# Refining a nanobody against a Gemella DUF1659 protein

The surface this nanobody covers on its target, a DUF1659 domain-containing protein from Gemella, is formed mainly by a helix, a strand and their adjoining loops. Hydrophobic side chains lie there alongside several glutamates.

Target sequence: MKILKKVLHLNYNEPKGEKRVVKSYNFEVAPTAEDTALKEVGEELKKLIAKNIEDIVTSTKESL

Starting nanobody: QVQLQESGGGLVQPGGSLRLSCAASGFTEDFYVMSWVRQAPGEGREWVSFIMEYGDSIYYADSVKGRFTIARDNVKNTLYLLMDSLKSDDTAVYYCAKIQRSRGGKLESYWGQGTQVTVSS

A model of the two together, with the target as the first chain:
Amino acid sequence: MKILKKVLHLNYNEPKGEKRVVKSYNFEVAPTAEDTALKEVGEELKKLIAKNIEDIVTSTKESL
Amino acid sequence: QVQLQESGGGLVQPGGSLRLSCAASGFTEDFYVMSWVRQAPGEGREWVSFIMEYGDSIYYADSVKGRFTIARDNVKNTLYLLMDSLKSDDTAVYYCAKIQRSRGGKLESYWGQGTQVTVSS
């Protein structure tokens, strides 16, 4: 199994009329980056800006 | 301690250009993030651009894409922001921020004092 692509997602909500819309900052990272390190980086990143980051997740694309 | 020093700000006419620099010194480790963050009067801080070590990923805010370029010089431990086609909306204090591990191993954010950029006719 081979990781081809890994993305760090910082998710936040914005009000749009009566609804809330989920938006994301998405950053492609090295396939070898460890998820625990990316979580730490995400937590520090959200401290830099005024937007309220509600969720930090990763996604991967893999070959079989 | 990590020390960051911004320079290159100033007063410029709309359509003009500036280059900001951020020199890092003191106890430095490999960075996880090096970034430019700005704050206009009465507004919250917003990302302008950053480089993430993992994969050399580069982020630009939509409002600056195509006009600003982030670059770094690892030999000089310096981060740059090349700003072209400046608009009045770009007026803000620009901060350099670095995310790295402290001597105790904890991931922390370090900030410069900021440099003022003013775009006015």

Residues are numbered sequentially along each chain, without an antibody numbering scheme. The target's helix presents E40, V41, E44, L45 and L48, and its strand presents Y25 to E28. Of the nanobody's binding loops, CDR1 and CDR3 meet the helix, while CDR2 reaches the strand. All structures and outcomes here are computed predictions, not measurements. Each candidate is made from, and compared with, the best design so far, called the parent.

## 1. S57N

In CDR2, S57 hydrogen-bonds to the backbone of target E28. With asparagine in its place, the candidate ranks lower and is set aside.

N57 keeps that bond and adds packing against E28, but binder R45 and W47, both in the framework, lose contacts. The cost may lie in a shift of the wider interface.

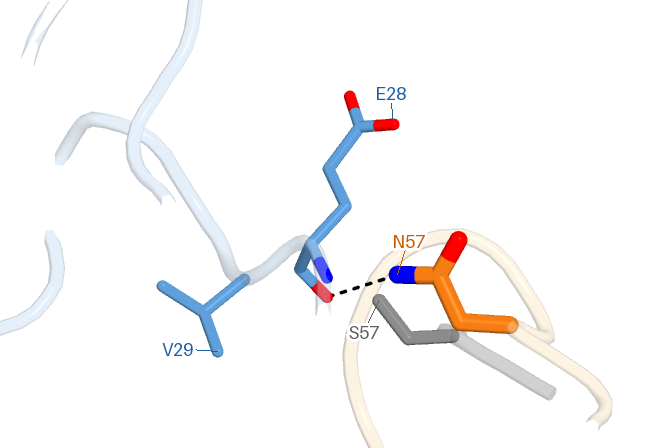
S57N near target E28 and V29, with the old side chain gray, the new one orange and target residues blue. In every panel, a dashed line is a polar contact in that particular model; a bond that most other predictions lack is treated as absent in the text.

## 2. S102D and E108K

Both mutations alter charge in CDR3, where S102 has no lasting contact with the target and E108 only grazes target E44. The ranking is essentially unchanged, so the parent stays.

D102 finds no partner, and K108 remains at the margin of target E44. Both side chains are probably too peripheral for the pair to matter much.

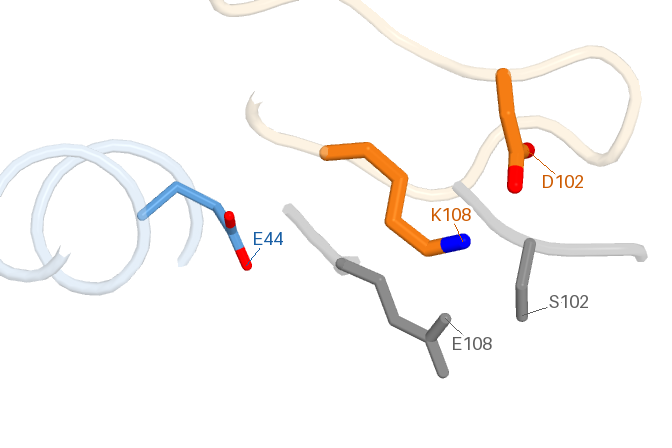
The binder mutations E108K and S102D, with target E44.

## 3. S109G

Glycine removes the side chain of CDR3 residue S109, which hydrogen-bonds to target E44. This candidate ranks lower, and serine is retained.

G109 bonds to E44 through its backbone, but binder L107 no longer rests against that glutamate. The missing hydroxyl and a more flexible loop are both plausible causes.

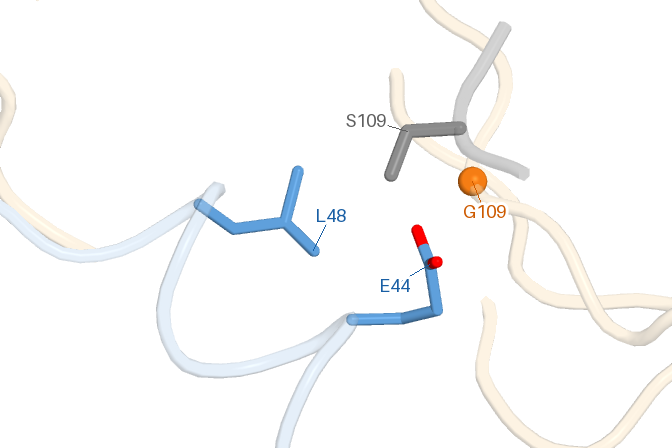
S109G beside target E44 and L48.

## 4. Y54K and Y59F

Two CDR2 tyrosines change together. Y54 shares a backbone hydrogen bond with target A30 and lies against target A33, while Y59 contacts target F27. The pair ranks lower and is dropped.

The candidate has no reliably predicted placement on the target, so its contacts cannot be interpreted. Neither mutation can be blamed individually.

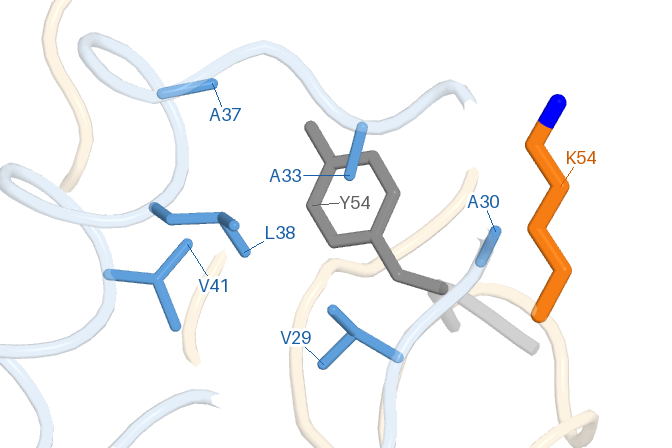
Y54K laid onto the parent's pose, near target V29, A30, A33 and A37.

## 5. Y59R and E108D

Arginine replaces Y59, which lies against target F27, and aspartate shortens E108, which skims target E44. The result ranks lower than the parent, which is kept.

R59 still meets F27 and adds a hydrogen bond to the backbone of target N26. However, D108 puts a negative charge near target E44, and binder R45 and W47 lose contacts. Repulsion may contribute, though the two mutations cannot be separated.

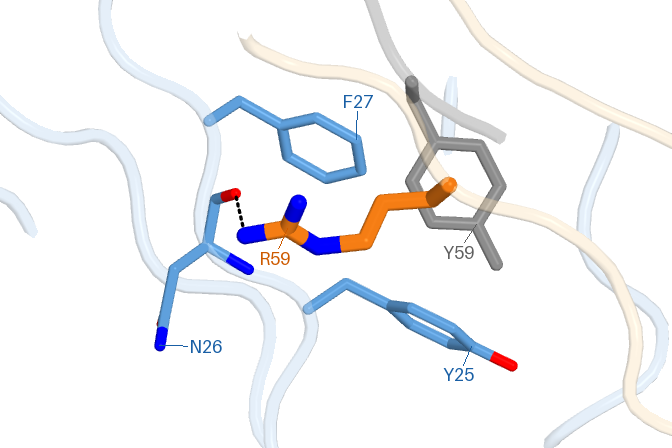
Y59R alongside target Y25, N26 and F27.

## 6. L107S

L107 in CDR3 lies across target E40, V41 and E44. Exchanging it for a small, polar serine lowers the ranking, and the mutation is discarded.

No dependable binding arrangement emerges. A reasonable inference is that this part of the helix needs nonpolar cover, which serine cannot supply.

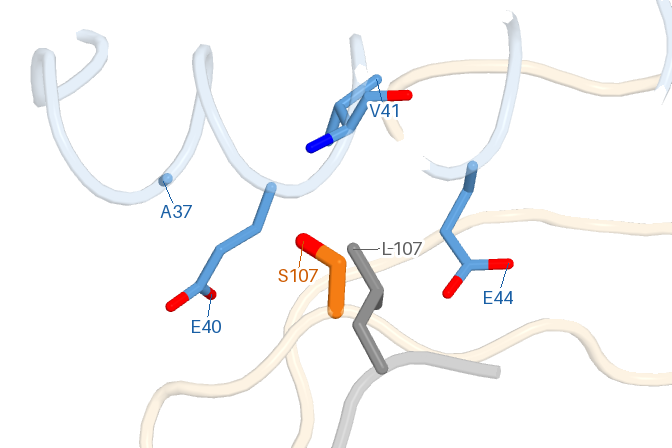
L107S opposite target A37, E40, V41 and E44.

## 7. M52F and L107V

In CDR2, phenylalanine replaces M52, which only brushes target L8, F27, V29, V41 and L45. In CDR3, valine replaces L107 over target E40, V41 and E44. The candidate ranks higher and becomes the parent.

F52 settles against target F27, V29 and L45, while V107 contacts target E40 and V41 and makes a backbone hydrogen bond to E40. Binder V37 and F50 gain packing around target L48, although R45 and W47 lose contacts. The ring may fill the hydrophobic patch better, and the shorter valine may let the loop approach the helix. This comparison alone cannot divide the credit.

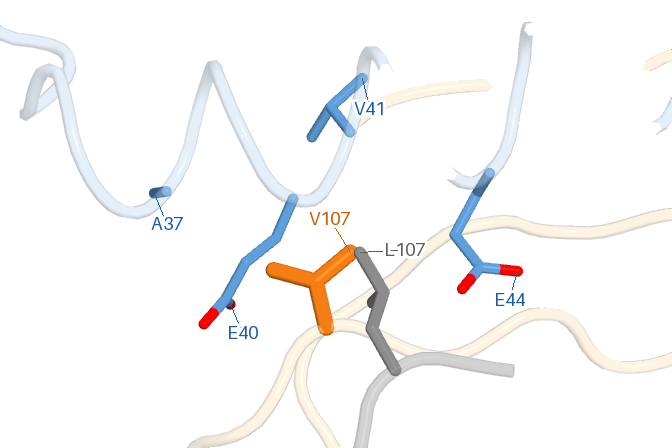
L107V with target A37, E40, V41 and E44.

## 8. S109T

Threonine adds a methyl group to S109, a hydrogen-bond partner of target E44. The ranking rises, and T109 is carried forward.

The bond to E44 persists and no new contact appears, so the contacts do not explain the gain. The branched side chain might steady the local backbone.

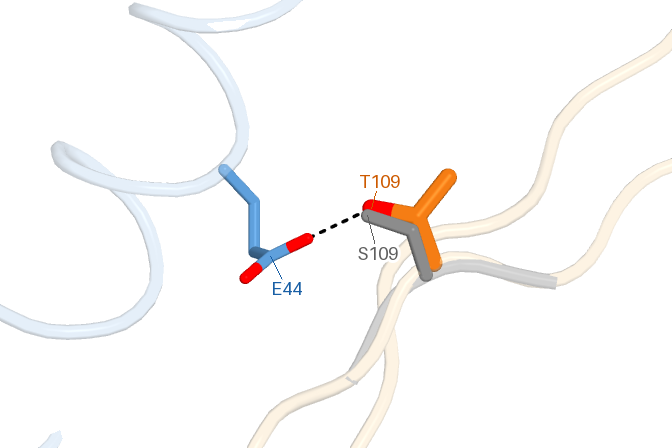
S109T next to target E44.

## 9. I99P and R101S

These mutations fall in CDR3, where I99 rests on target E44 and L45, and R101 now only skirts target A37 and E40. Together they rank far lower, and neither is kept.

P99 reaches E44 but loses L45, and S101 has no stable partner. Binder F50 also leaves target L48, and contacts along the strand rearrange. Lost hydrophobic packing or proline's backbone constraint could be responsible, but a cost from R101S cannot be excluded.

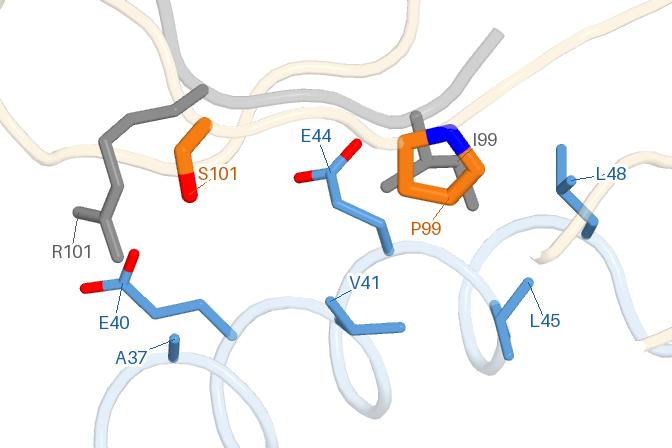
I99P and R101S, with target residues including E40, E44 and L45.

## 10. I99R

Here I99 alone changes, placing arginine where isoleucine meets target E44 and L45. The candidate ranks far lower, leaving the parent in place.

Its position on the target is too uncertain to assign contacts. Although arginine could in principle pair with E44, a long, charged side chain probably fits poorly beside L45.

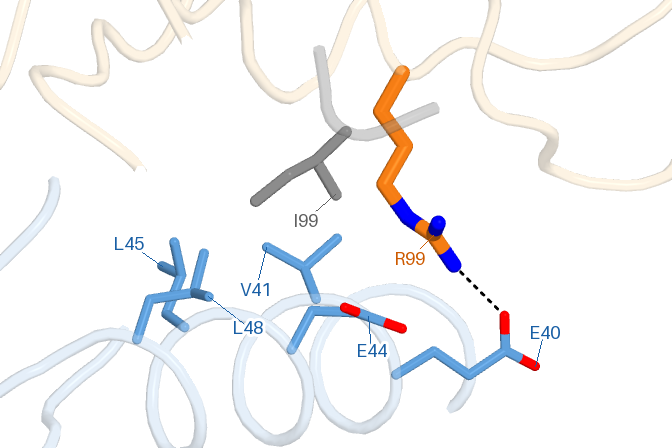
I99R among target E40, V41, E44, L45 and L48.

## 11. V107T

V107 covers target E40 and V41 and bonds to E40 through its backbone. Threonine has nearly the same shape, with a hydroxyl in place of one methyl. It ranks lower, so valine stays.

T107 still touches and hydrogen-bonds to E40 but loses V41. As with serine, polarity seems a poor substitute for hydrophobic contact here.

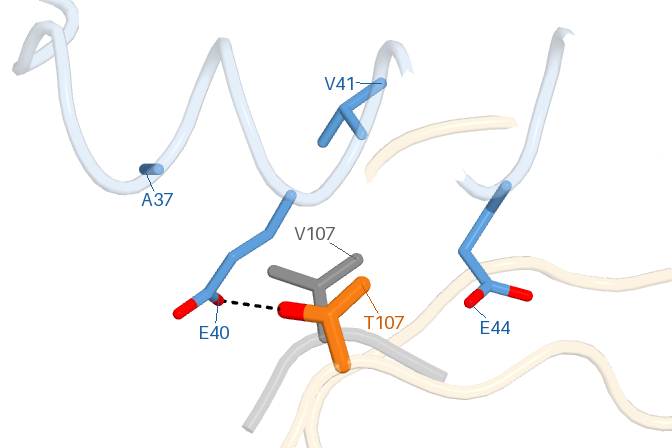
V107T facing target A37, E40, V41 and E44.

## 12. Y54G

In the current parent, Y54 spreads over target E28, V29, A30 and P31. Glycine removes its whole side chain. The two designs rank about level, and the parent is retained.

G54 makes no persistent contact, while binder Y32 gains packing with target A37 and binder S57 bonds to the backbone of target E28. Either these compensate, or the ring contributes less than its footprint suggests.

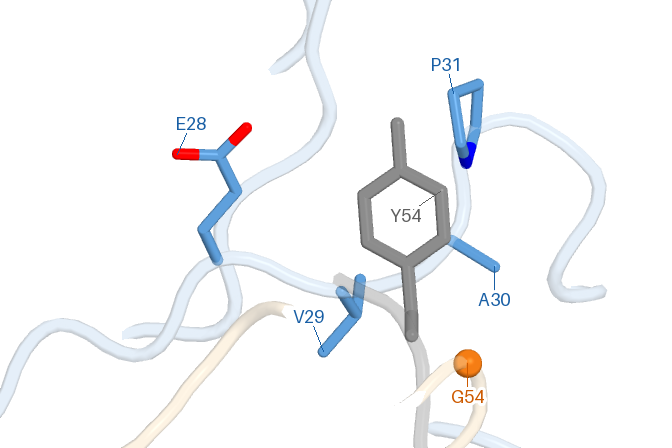
Y54G by target E28, V29, A30 and P31.

## 13. V107L

This mutation restores the original leucine where V107 contacts target E40 and V41, now with F52 and T109 present in the binder. The reversion ranks far lower and is not adopted.

L107 touches both residues but lacks the backbone hydrogen bond to E40. Binder F50 and Y59 lose contacts, while Y32 and F52 gain some. Valine therefore matters in its own right in this background, perhaps because leucine's extra bulk changes how the nanobody sits.

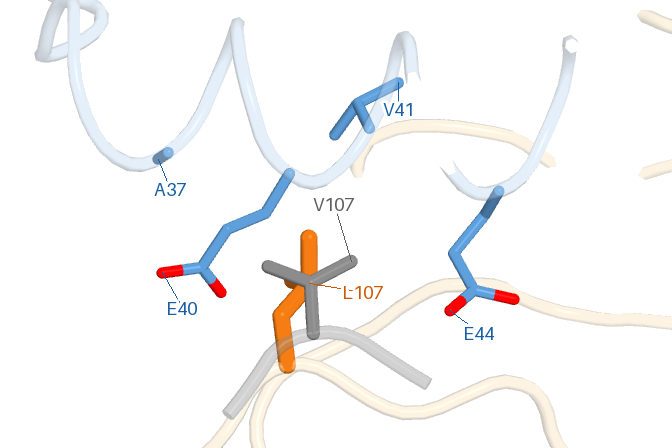
V107L against target A37, E40, V41 and E44.

## 14. S57K

S57, which in this parent makes only glancing contact with target E28, becomes lysine. Ranking higher, this candidate takes over as parent.

K57 lies along E28 and forms a salt bridge with it. Binder W47 also gains packing and a backbone hydrogen bond with target L48. Asparagine packed against E28 without benefit in an earlier parent, which suggests that lysine's charge and reach make the difference.

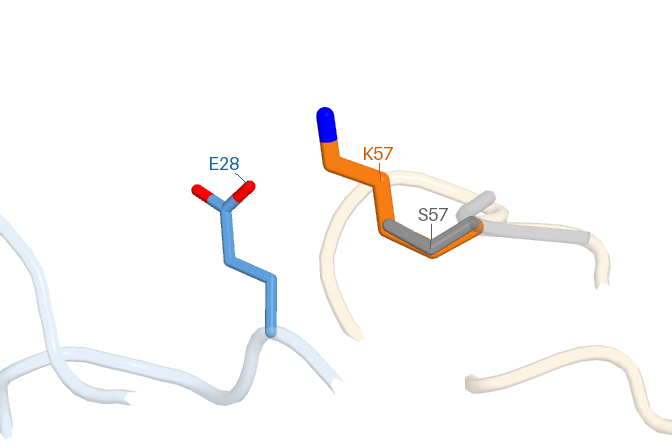
S57K beside target E28.

## 15. G105K

Lysine now replaces G105, a CDR3 residue at the fringe of target E40. The candidate ranks far lower, and glycine remains.

K105 finds no regular partner, and binder K57 loses its packing against target E28. These changes hardly account for so large a drop. The loop may need a backbone conformation that glycine adopts more easily.

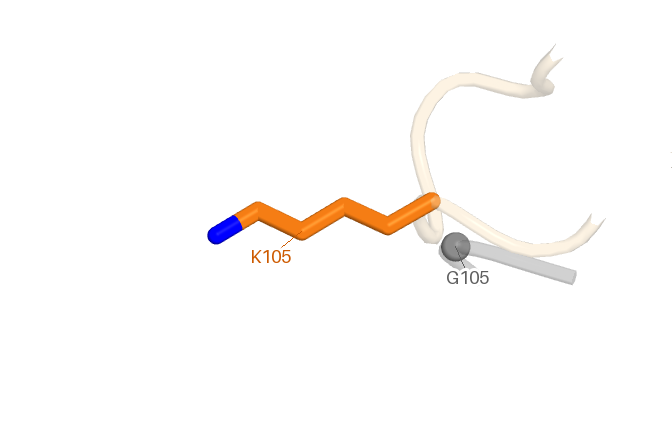
G105K, with no target residue close enough to be drawn.

## 16. F50Y and V107L

F50 in CDR2 sits among target F27, L45, L48 and I49, and tyrosine adds a hydroxyl to its ring. Leucine again replaces V107 over target E40 and V41. The combination ranks far lower, so the parent stands.

The prediction settles on no trustworthy pose. Burying a hydroxyl among hydrophobic residues may be costly, but V107L alone causes a large drop in candidate 13, leaving the effect of F50Y unresolved.

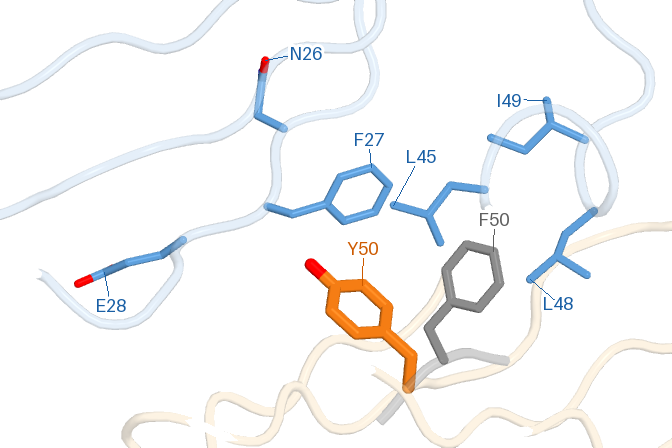
F50Y amid target residues including F27, L45, L48 and I49.

## 17. T109H

T109 hydrogen-bonds to target E44 through both its backbone and its side chain. With histidine there, the candidate ranks about the same, and threonine is kept.

H109 bonds to E44 and packs against it. Binder R101 gains a salt bridge with target E34, among other additions, while binder V107 loses its backbone bond to target E40 and its contact with target V41. Gains and losses appear to balance.

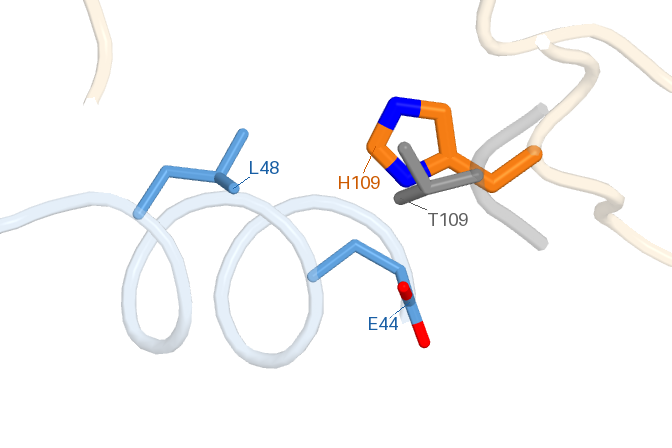
T109H near target E44 and L48.

## What the target wants from a binder

The best design is candidate 14, which carries M52F, S57K, L107V and S109T. It ranks far higher than the starting nanobody, and its interface is predicted with confidence.

Final sequence: QVQLQESGGGLVQPGGSLRLSCAASGFTEDFYVMSWVRQAPGEGREWVSFIFEYGDKIYYADSVKGRFTIARDNVKNTLYLLMDSLKSDDTAVYYCAKIQRSRGGKVETYWGQGTQVTVSS

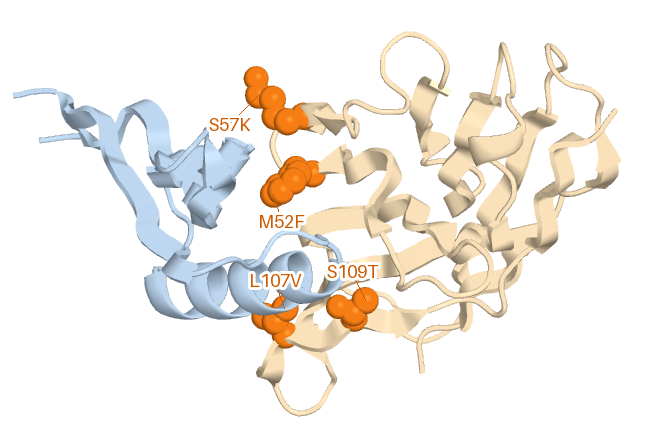
The whole final complex, with the target pale blue, the binder pale orange and side chains that differ from the start as orange spheres.

The predictions favor hydrophobic cover for target F27, V29, L45, L48 and I49. Binder W47, F50 and F52 supply aromatic rings, supported by V33, V37, I99 and W111. Most of these roles rest on modelled contacts, and M52F is never tested alone.

Along the helix, the preferred binder has a compact, nonpolar valine at 107, covering target V41 while its backbone bonds to target E40. Binder position 109 suits a side chain that hydrogen-bonds to target E44, with threonine ahead of serine and histidine about equal to threonine. On the strand, target E28 is best met by lysine at binder position 57. The binder's Y54 ring appears dispensable.

The predictions disfavor serine, threonine or leucine at binder position 107, arginine at 99, asparagine at 57, glycine at 109 and lysine in place of G105. Despite the target's glutamates, added positive charge improves predicted binding here only at position 57, where it forms a salt bridge without displacing a hydrophobic side chain.